Self-study on a minibinder for an SRPBCC-family protein: which swaps help at the interface?

The target is an SRPBCC family protein from an unclassified member of the Halobacteriales, and the sequence may be one domain of it. SRPBCC proteins typically share a fold built around a deep hydrophobic pocket.

Target sequence: MSEVEDDIHVDAPPERVFEFMDDPENQVAVTPSLSSVESVEELLKGRRVEYAYSMAGASMQGTVKTVEYDPPTLMVWTLDGSVEGQIRQAFEPEDGGTRATYAAEYTVPVPALEGLAEPLIERYNRREVRTTLENLKDAVETLPVEE

The binder is an 86-residue helical minibinder.

Starting binder sequence: SRRELRRRIKRLIRDTRRALYEARRRRGDDDDDDDIRELDAIFLLALILLAIFDDDDDDFSFEERRFKALLKRAQKVLKRIKKKQQ

Predicted starting complex, target first:
């Protein structure tokens, strides 16, 4: 199992930060590996989104489904595709702004690779998560709120 | 060499994709579904390896042994699954 968690301070209220990350197109804008939103299905709580992403010159698709949705504080997604996993995003008030937390957990169903693969997967995901949080901060703090 | 290792990663990607195609075409029992899950994971892992490999942030002489060990194990799993396919 591979786990990565990081956080950042965003100088905007939790409602604005949550609303930004709740938009699949904004997720593509801040996440380096995501390339496009392929489909969106609205659910009673949140949505099911199919994303295209690129890695090492190969295109892939993955489905993200909301399984917890508590605006403006928390959203949790499950991932379905090449690996199983969860992404948890939490937005807590902090000093007039928001502490945004992004936690990602993945399960790789190949026991023979256990121990060798995990450090490399964690290294890759840690950089991805950090960059995503930095992009989120920059976007929310420098762009006007729409709607 | 570094170039040779990169070619091994690319071959793993290609061979795993081919094995996935065969596994999905044969889909008929629970054992095939488990193989598809393992192949999907190997495919993603191989792409991650290539991305890390091409990301020049490096201590890659140290990582070379880990990459080789990982590729060897992944190919062993792939060989086991391909044997079921003939």
């Amino acid at each position: 199992m591979s786990e990565v968690e990081d956080d950042i301070h965003v100088d905007a209220p939790p409602e604005r930060v949550f609303e930004f990350m709740d938009d699949p197109e904004n997720q593509v804008a801040v996440t380096p590996s995501l390339s496009s939103v392929e489909s969106v299905e609205e659910l009673l709580k949140g949505r099911r989104v199919e994303y295209a992403y690129s890695m090492a010159g190969a295109s892939m698709q993955g489905t993200v489904k909301t399984v917890e949705y508590d605006p403006p504080t928390l959203m949790v997604w499950t991932l379905d595709g090449s690996v199983e996993g969860q992404i948890r995003q939490a937005f807590e008030p902090e000093d007039g702004g928001t502490r945004a937390t992004y936690a990602a957990e993945y399960t790789v169903p190949v026991p023979a690779l256990e121990g060798l693969a995990e450090p490399l997967i964690e290294r890759y995901n840690r950089r991805e998560v950090r960059t995503t949080l930095e992009n989120l901060k920059d976007a929310v703090e420098t762009l006007p709120v729409e709607e | 060499s570094r170039r040779e290792l990169r070619r091994r990663i690319k071959r793993l990607i290609r061979d795993t994709r081919r094995a996935l195609y065969e596994a999905r075409r044969r889909r008929g029992d629970d054992d095939d579904d488990d193989d598809i899950r393992e192949l999907d994971a190997i495919f993603l892992l191989a792409l991650i390896l290539l991305a890390i490999f091409d990301d020049d942030d490096d201590d890659f002489s140290f990582e070379e042994r880990r990459f080789k060990a990982l590729l060897k194990r992944a190919q062993k799993v792939l060989k086991r699954i391909k044997k079921k396919q003939q």

The site on the target is largely greasy. Its helical part runs from A112 to R127 and includes L113, L116, A117, L120, I121 and Y124, with R123 and R127 adding positive charge. Strand residues Y53, M55 and M60 and loop residues A56, S82, V83, V108 and V110 complete it. The binder meets this surface with its helices 2 and 3. Every structure and outcome here is a computed prediction; no assay has tested any of them.

Each candidate below is compared with the parent, meaning the best design so far. Try to answer before reading the result.

The first candidate carries I48V/F67L. In the parent, binder I48 on helix 2 touches target M55 and Y124, while binder F67 on helix 3 rests against target L120. Is the I48V/F67L variant predicted to be an improvement on the parent?

Result: No, roughly equal in predicted binding, so the parent stays. V48 keeps Y124 but loses M55, and L67 has no lasting contact. Both swaps trade one hydrophobic side chain for a smaller one, which may be why little changes.

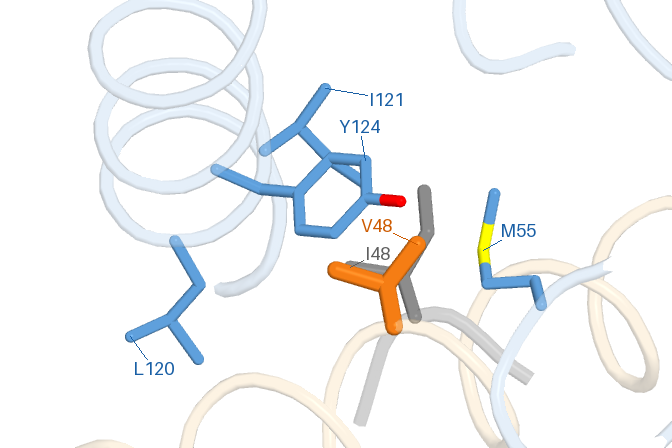
Close-up of I48V near target M55, L120, I121 and Y124, with the old side chain gray, the new one orange and the target's residues blue. Each close-up shows one of several predicted models, with close polar atoms joined by dashes; the text goes by what most predictions agree on, which may be fewer bonds.

Next comes L44F/D55F, both on helix 2. Binder L44 sits among target M55, M60, S82 and V83; binder D55 forms a salt bridge with target R127. If L44F/D55F were made, would the predicted binder be stronger or weaker?

Result: Stronger, by prediction, and both swaps carry forward. F44 keeps its old neighbours and adds Y53, while F55 exchanges the salt bridge for contact with Y124 and R127. Larger aromatic surface plausibly suits this greasy patch, though the pair cannot show which swap matters more.

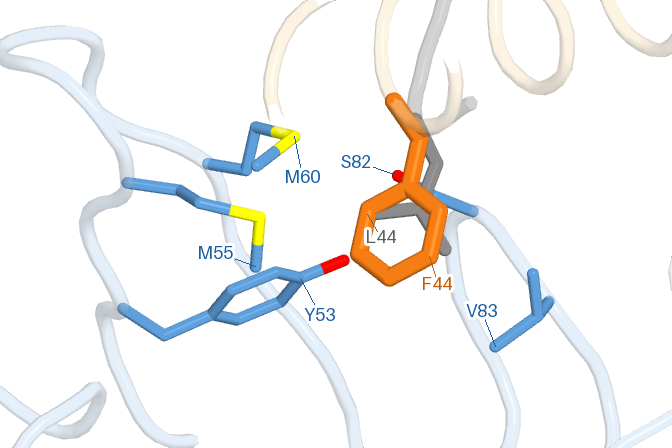
Close-up of L44F with target Y53, M55, M60, S82 and V83.

Now consider E63D/L70K on helix 3. Binder E63 makes a salt bridge with target R123, and binder L70 nestles against target L113, L116 and A117. How should this variant rank against the parent in predicted binding?

Result: Far below it, so the parent stays. D63 loses R123, and K70 keeps only L116, where its side chain hydrogen-bonds to the backbone. A likely reason is that a charged lysine replaces a hydrophobic residue on a hydrophobic surface, but the lost salt bridge may contribute too.

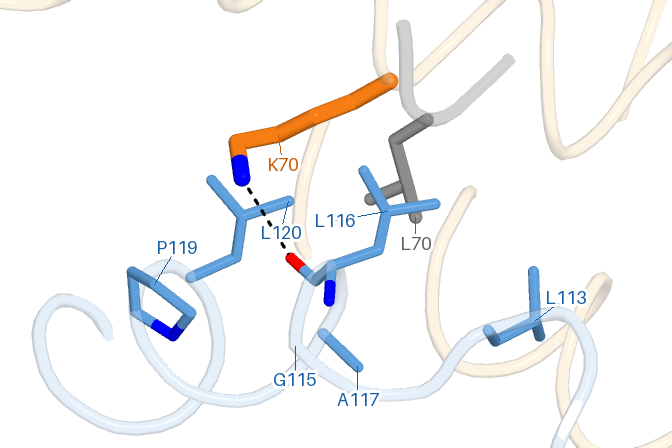
Close-up of L70K with target L113, G115, L116, A117, P119 and L120.

The next candidate is E38Y/I42W on helix 2. Binder E38 only grazes target P109, V110 and P111, and binder I42 makes slight contact with target L113. Would E38Y/I42W disrupt predicted binding?

Result: Yes, predicted binding is weaker, and the parent stays. Yet Y38 now lies firmly against V110 and W42 against L113, and binder D58 gains a salt bridge with target R123. The contacts do not explain the loss; added aromatic bulk is evidently not enough by itself.

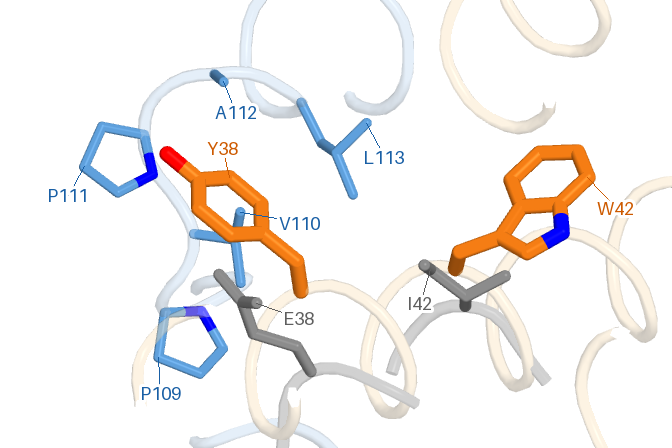
Close-up of E38Y/I42W with target P109, V110, P111, A112 and L113.

D40E/A41Y changes two neighbours on helix 2. Binder D40 touches target S82, and binder A41 touches target P109. Before this one goes on an order sheet: does it hurt predicted binding?

Result: No, it is essentially neutral in the predictions, and the parent stays. Y41 spreads across V108, P109, V110 and L113, while E40 merely brushes S82. The larger side chain finds more hydrophobic surface, but that brings no predicted gain.

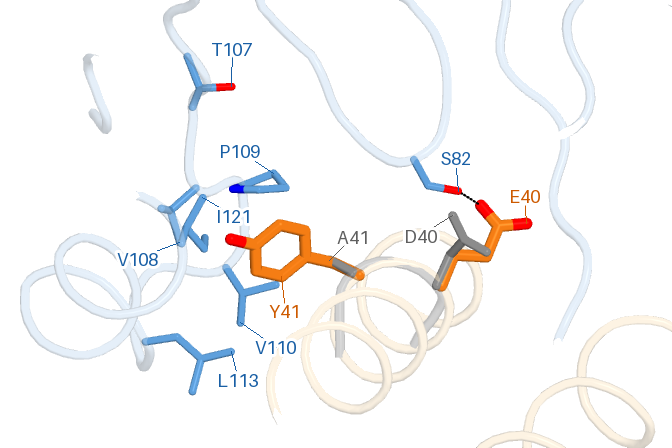
Close-up of D40E/A41Y with target S82, T107, V108, P109, V110, L113 and I121.

E64L/R66Y moves to helix 3. Binder E64 has no lasting target contact, whereas binder R66 lies against target P119 and L120. Does E64L/R66Y favour predicted binding or disfavour it?

Result: It favours it, and both swaps join the parent. Y66 keeps L120, gives up P119, and gains L116, whose backbone its side chain hydrogen-bonds. L64 still touches nothing on the target. Tyrosine, uncharged and aromatic, may suit this hydrophobic stretch better than arginine, though L64's share is unknown.

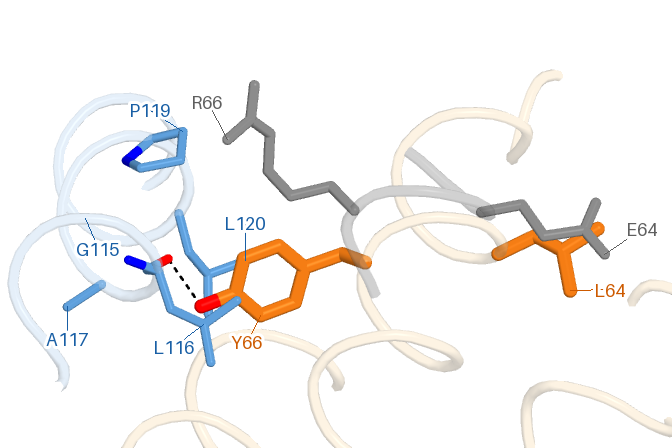
Close-up of E64L/R66Y with target G115, L116, A117, P119 and L120.

I52E/Y66E puts an acid on each helix. Binder I52 contacts target L120, R123 and Y124; binder Y66 contacts L116 and L120 and hydrogen-bonds to the backbone of L116. Is I52E/Y66E predicted to improve on the parent?

Result: No, roughly equal in predicted binding; the parent stays. E52 loses L120 but forms a salt bridge with R127, and E66 keeps both leucines without the hydrogen bond. The new charge pairing may offset the lost hydrophobic contact.

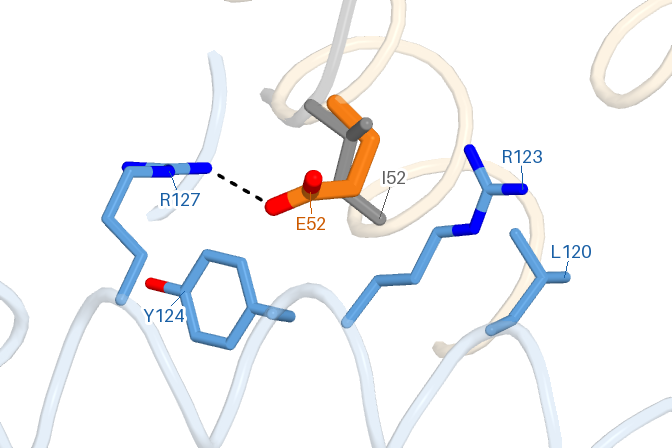
Close-up of I52E with target L120, R123, Y124 and R127.

F55D/Y66Q returns position 55 to its original residue and changes position 66 again. Binder F55 touches target Y124 and R127, and Y66 has the contacts just described. With F55D/Y66Q, is the predicted binder stronger or weaker?

Result: Neither; it is predicted to be comparable, and the parent stays. D55 loses Y124 but regains the salt bridge with R127, while Q66 keeps L116 and L120 without the hydrogen bond. An acid facing an arginine can plausibly stand in for the aromatic contact.

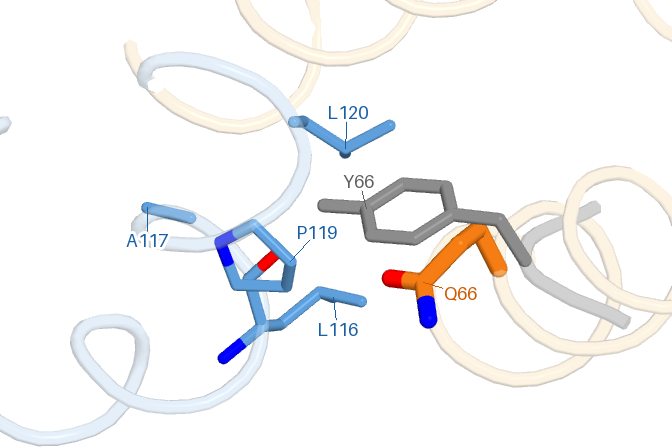
Close-up of Y66Q with target L116, A117, P119 and L120.

F44W/L49Q alters two helix 2 positions. Binder F44 sits among target M55, M60, S82 and V83, and binder L49 touches target L120. Where should F44W/L49Q rank against the parent in predicted binding?

Result: Below it, so the parent stays. W44 and Q49 keep the same partners, but binder F62 loses its contact with L120. Polar glutamine beside a leucine may be part of the cost, although the effect of W44 cannot be separated.

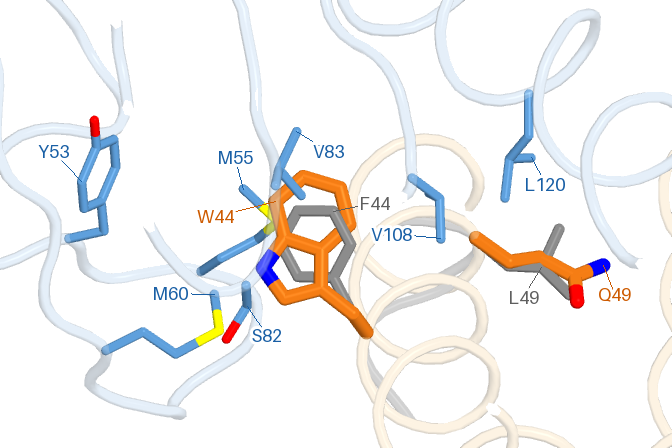
Close-up of F44W/L49Q with target Y53, M55, M60, S82, V83, V108 and L120.

L49F/F55D pairs a larger hydrophobic side chain with an acid. Binder L49 touches target L120; binder F55 touches target Y124 and R127. Would L49F/F55D disrupt predicted binding?

Result: Yes, predicted binding suffers, and the parent stays. F49 still reaches L120, but D55 now only skims R127, and binder F62 again loses L120. The weakened contact at 55 may matter, but the bulkier F49 could equally be responsible.

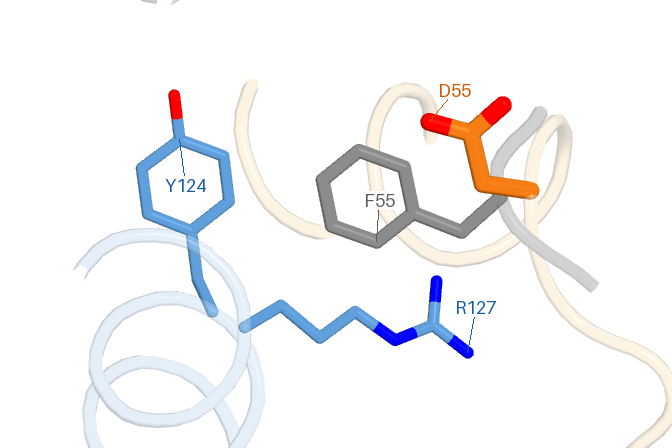
Close-up of F55D with target Y124 and R127.

F55D/R73W tests the same acid with a different partner. Binder F55 contacts target Y124 and R127, and binder R73 on helix 3 lies against target L113. Before ordering it: does this pair hurt predicted binding?

Result: Yes, the prediction is worse, and the parent stays. D55 makes no lasting contact this time, while W73 holds L113 and adds A112. Without a salt bridge to R127, the acid may no longer repay the loss of phenylalanine, though W73 could also be at fault.

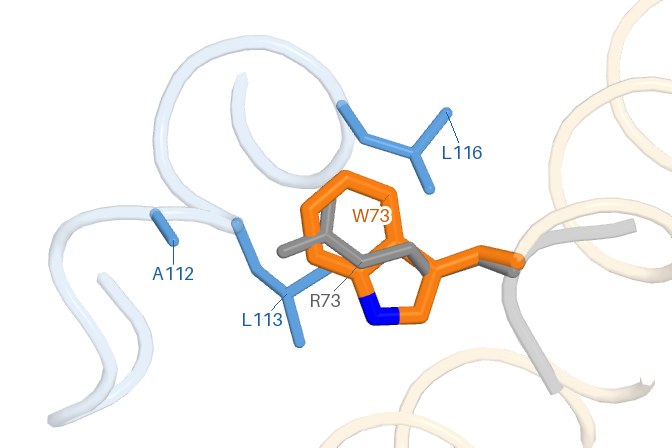
Close-up of R73W with target A112, L113 and L116.

I42Y/F62I changes one residue on each helix. Binder I42 makes slight contact with target L113, while binder F62 lies against target L120 and R123. Does I42Y/F62I favour predicted binding or disfavour it?

Result: It disfavours it strongly in the predictions, and the parent stays. Y42 settles against L113, but I62 just grazes R123, binder L49 loses L120, and Y66 loses its hydrogen bond. The contacts cannot say which swap does the damage.

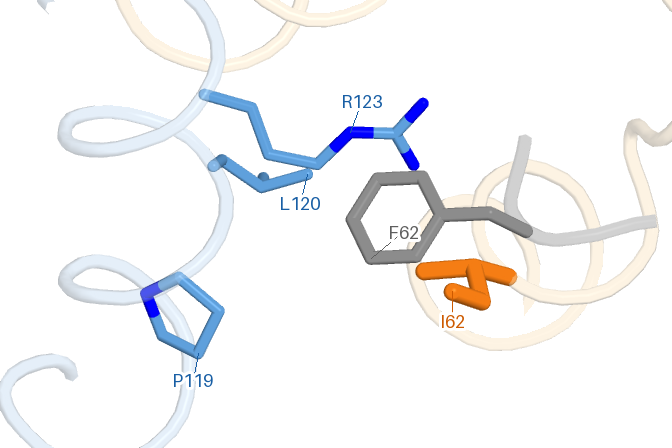
Close-up of F62I with target P119, L120 and R123.

R37E/F62D revisits position 62. Binder R37 touches target V110, and binder F62 again contacts L120 and R123. Is R37E/F62D predicted to be an improvement on the parent?

Result: No, roughly equal in predicted binding, so the parent stays. E37 and D62 have only marginal contacts, yet binder E63 gains a salt bridge with R123. That charge pairing may compensate for lost contact, and losing F62 need not be costly in itself.

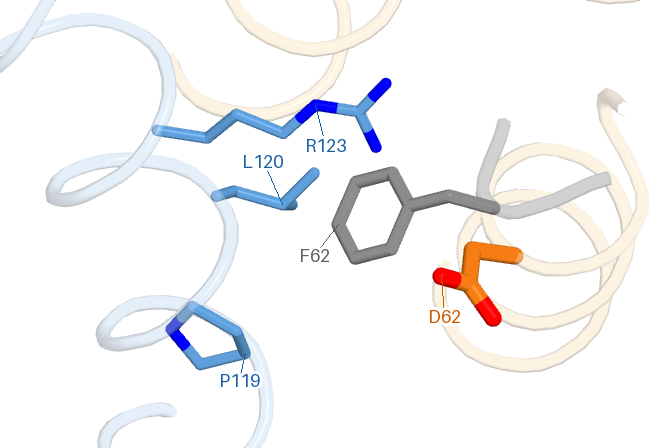
Close-up of F62D with target P119, L120 and R123.

I48V/S61D brings back an earlier swap with a new partner. Binder I48 touches target M55, L120 and Y124; binder S61 on helix 3 has no lasting target contact. If I48V/S61D were made, would the predicted binder be stronger or weaker?

Result: Stronger, by prediction, and both swaps carry forward. V48 keeps all three partners, and D61 still has none. The interface contacts therefore do not explain the gain, which cannot be assigned to either swap.

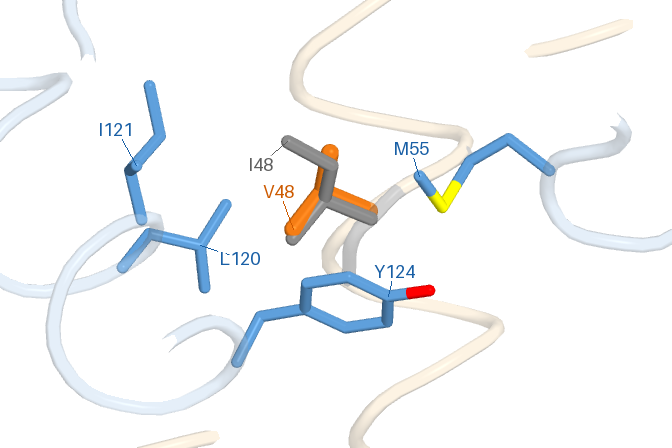
Close-up of I48V with target M55, L120, I121 and Y124.

L47A/R73H trims one side chain and exchanges another. Binder L47 sits against target M55, A58 and M60, and binder R73 touches target L113. How should L47A/R73H rank against the parent in predicted binding?

Result: Below it, and the parent stays. A47 retains only faint contact, whereas H73 keeps L113 and adds L116. Alanine is probably too small to fill leucine's place, although H73 may also contribute.

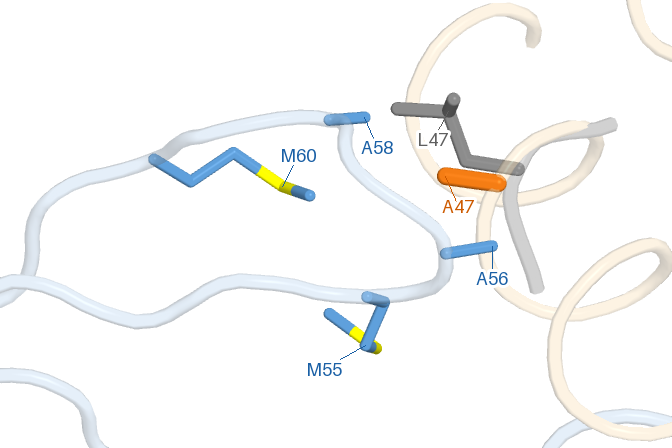
Close-up of L47A with target M55, A56, A58 and M60.

F43K/L47A keeps the alanine but changes its companion. Binder F43 has no lasting target contact; L47 has the partners just named. Would F43K/L47A disrupt predicted binding?

Result: Yes, and by a large margin in the predictions; the parent stays. K43 only brushes S59, and A47 again makes faint contact. Lost hydrophobic surface at 47 is a plausible part of the cost, but K43's share is unresolved.

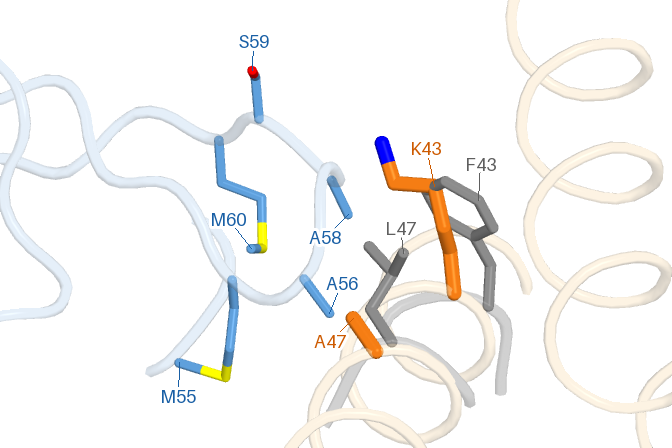
Close-up of F43K/L47A with target M55, A56, A58, S59 and M60.

F43K/R73H leaves L47 intact. Binder F43 has no lasting target contact, and binder R73 touches target L113. Before it goes on the order sheet: does F43K/R73H hurt predicted binding?

Result: Yes, it is predicted to be weaker, and the parent stays. K43 still touches nothing, and H73 moves from L113 to L116. Binder E38 and I42 even gain contacts with V110 and L113, so the contacts do not explain the loss.

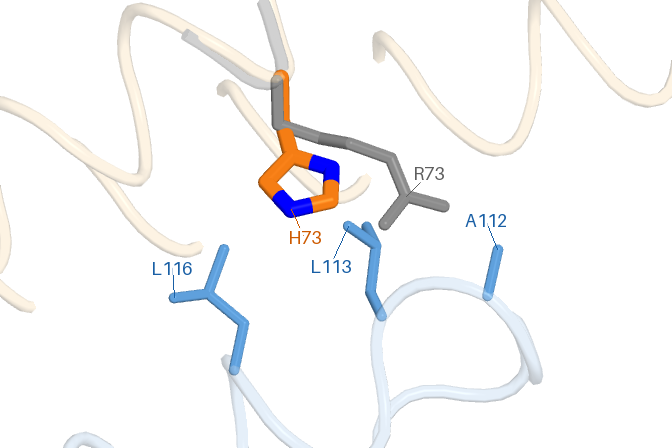
Close-up of R73H with target A112, L113 and L116.

The overall best is the I48V/S61D candidate, which also carries L44F, D55F, E64L and R66Y. It is predicted to bind far better than the starting design.

Final binder sequence: SRRELRRRIKRLIRDTRRALYEARRRRGDDDDDDDIRELDAIFFLALVLLAIFDFDDDDFDFELRYFKALLKRAQKVLKRIKKKQQ

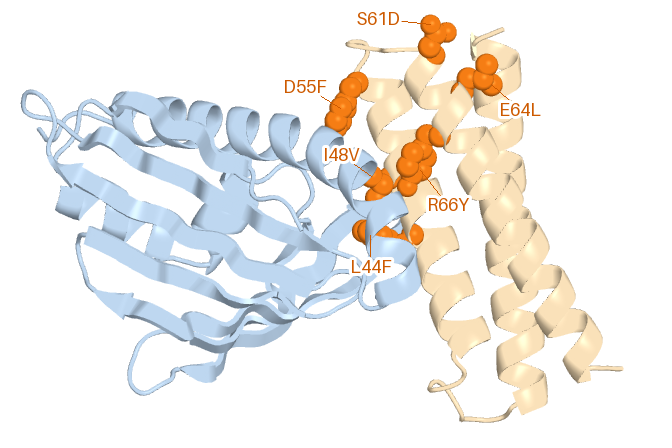
The whole final complex, with the target pale blue, the binder pale orange and the side chains that differ from the start shown as orange spheres.

What does this target want from a binder? The predictions favor a hydrophobic helix 2. Phenylalanine at 44 suits the patch formed by M55, M60, S82 and V83, leucine at 47 fills space beside M55, A58 and M60, and valine or isoleucine serves at 48. Leucine at 49 is the safest choice beside L120, since both pairs that replaced it fared worse. On helix 3, leucine at 70 is best kept against L113, L116 and A117, and lysine there is best avoided.

Other positions are more forgiving. At 66, tyrosine arrived with a gain, but glutamine and glutamate each appeared in a pair that held level. At 55, phenylalanine works, and aspartate seems acceptable when it pairs with R127. At 52, isoleucine or a glutamate facing R127 may serve. Position 62 tolerated aspartate in one pair, while isoleucine appeared in a much worse one.

Be cautious with large aromatics at 42, lysine at 43, and tryptophan or histidine at 73: each appeared only in pairs predicted to be worse, so the blame is shared. More contact is no guarantee either, as tyrosine at 41 shows.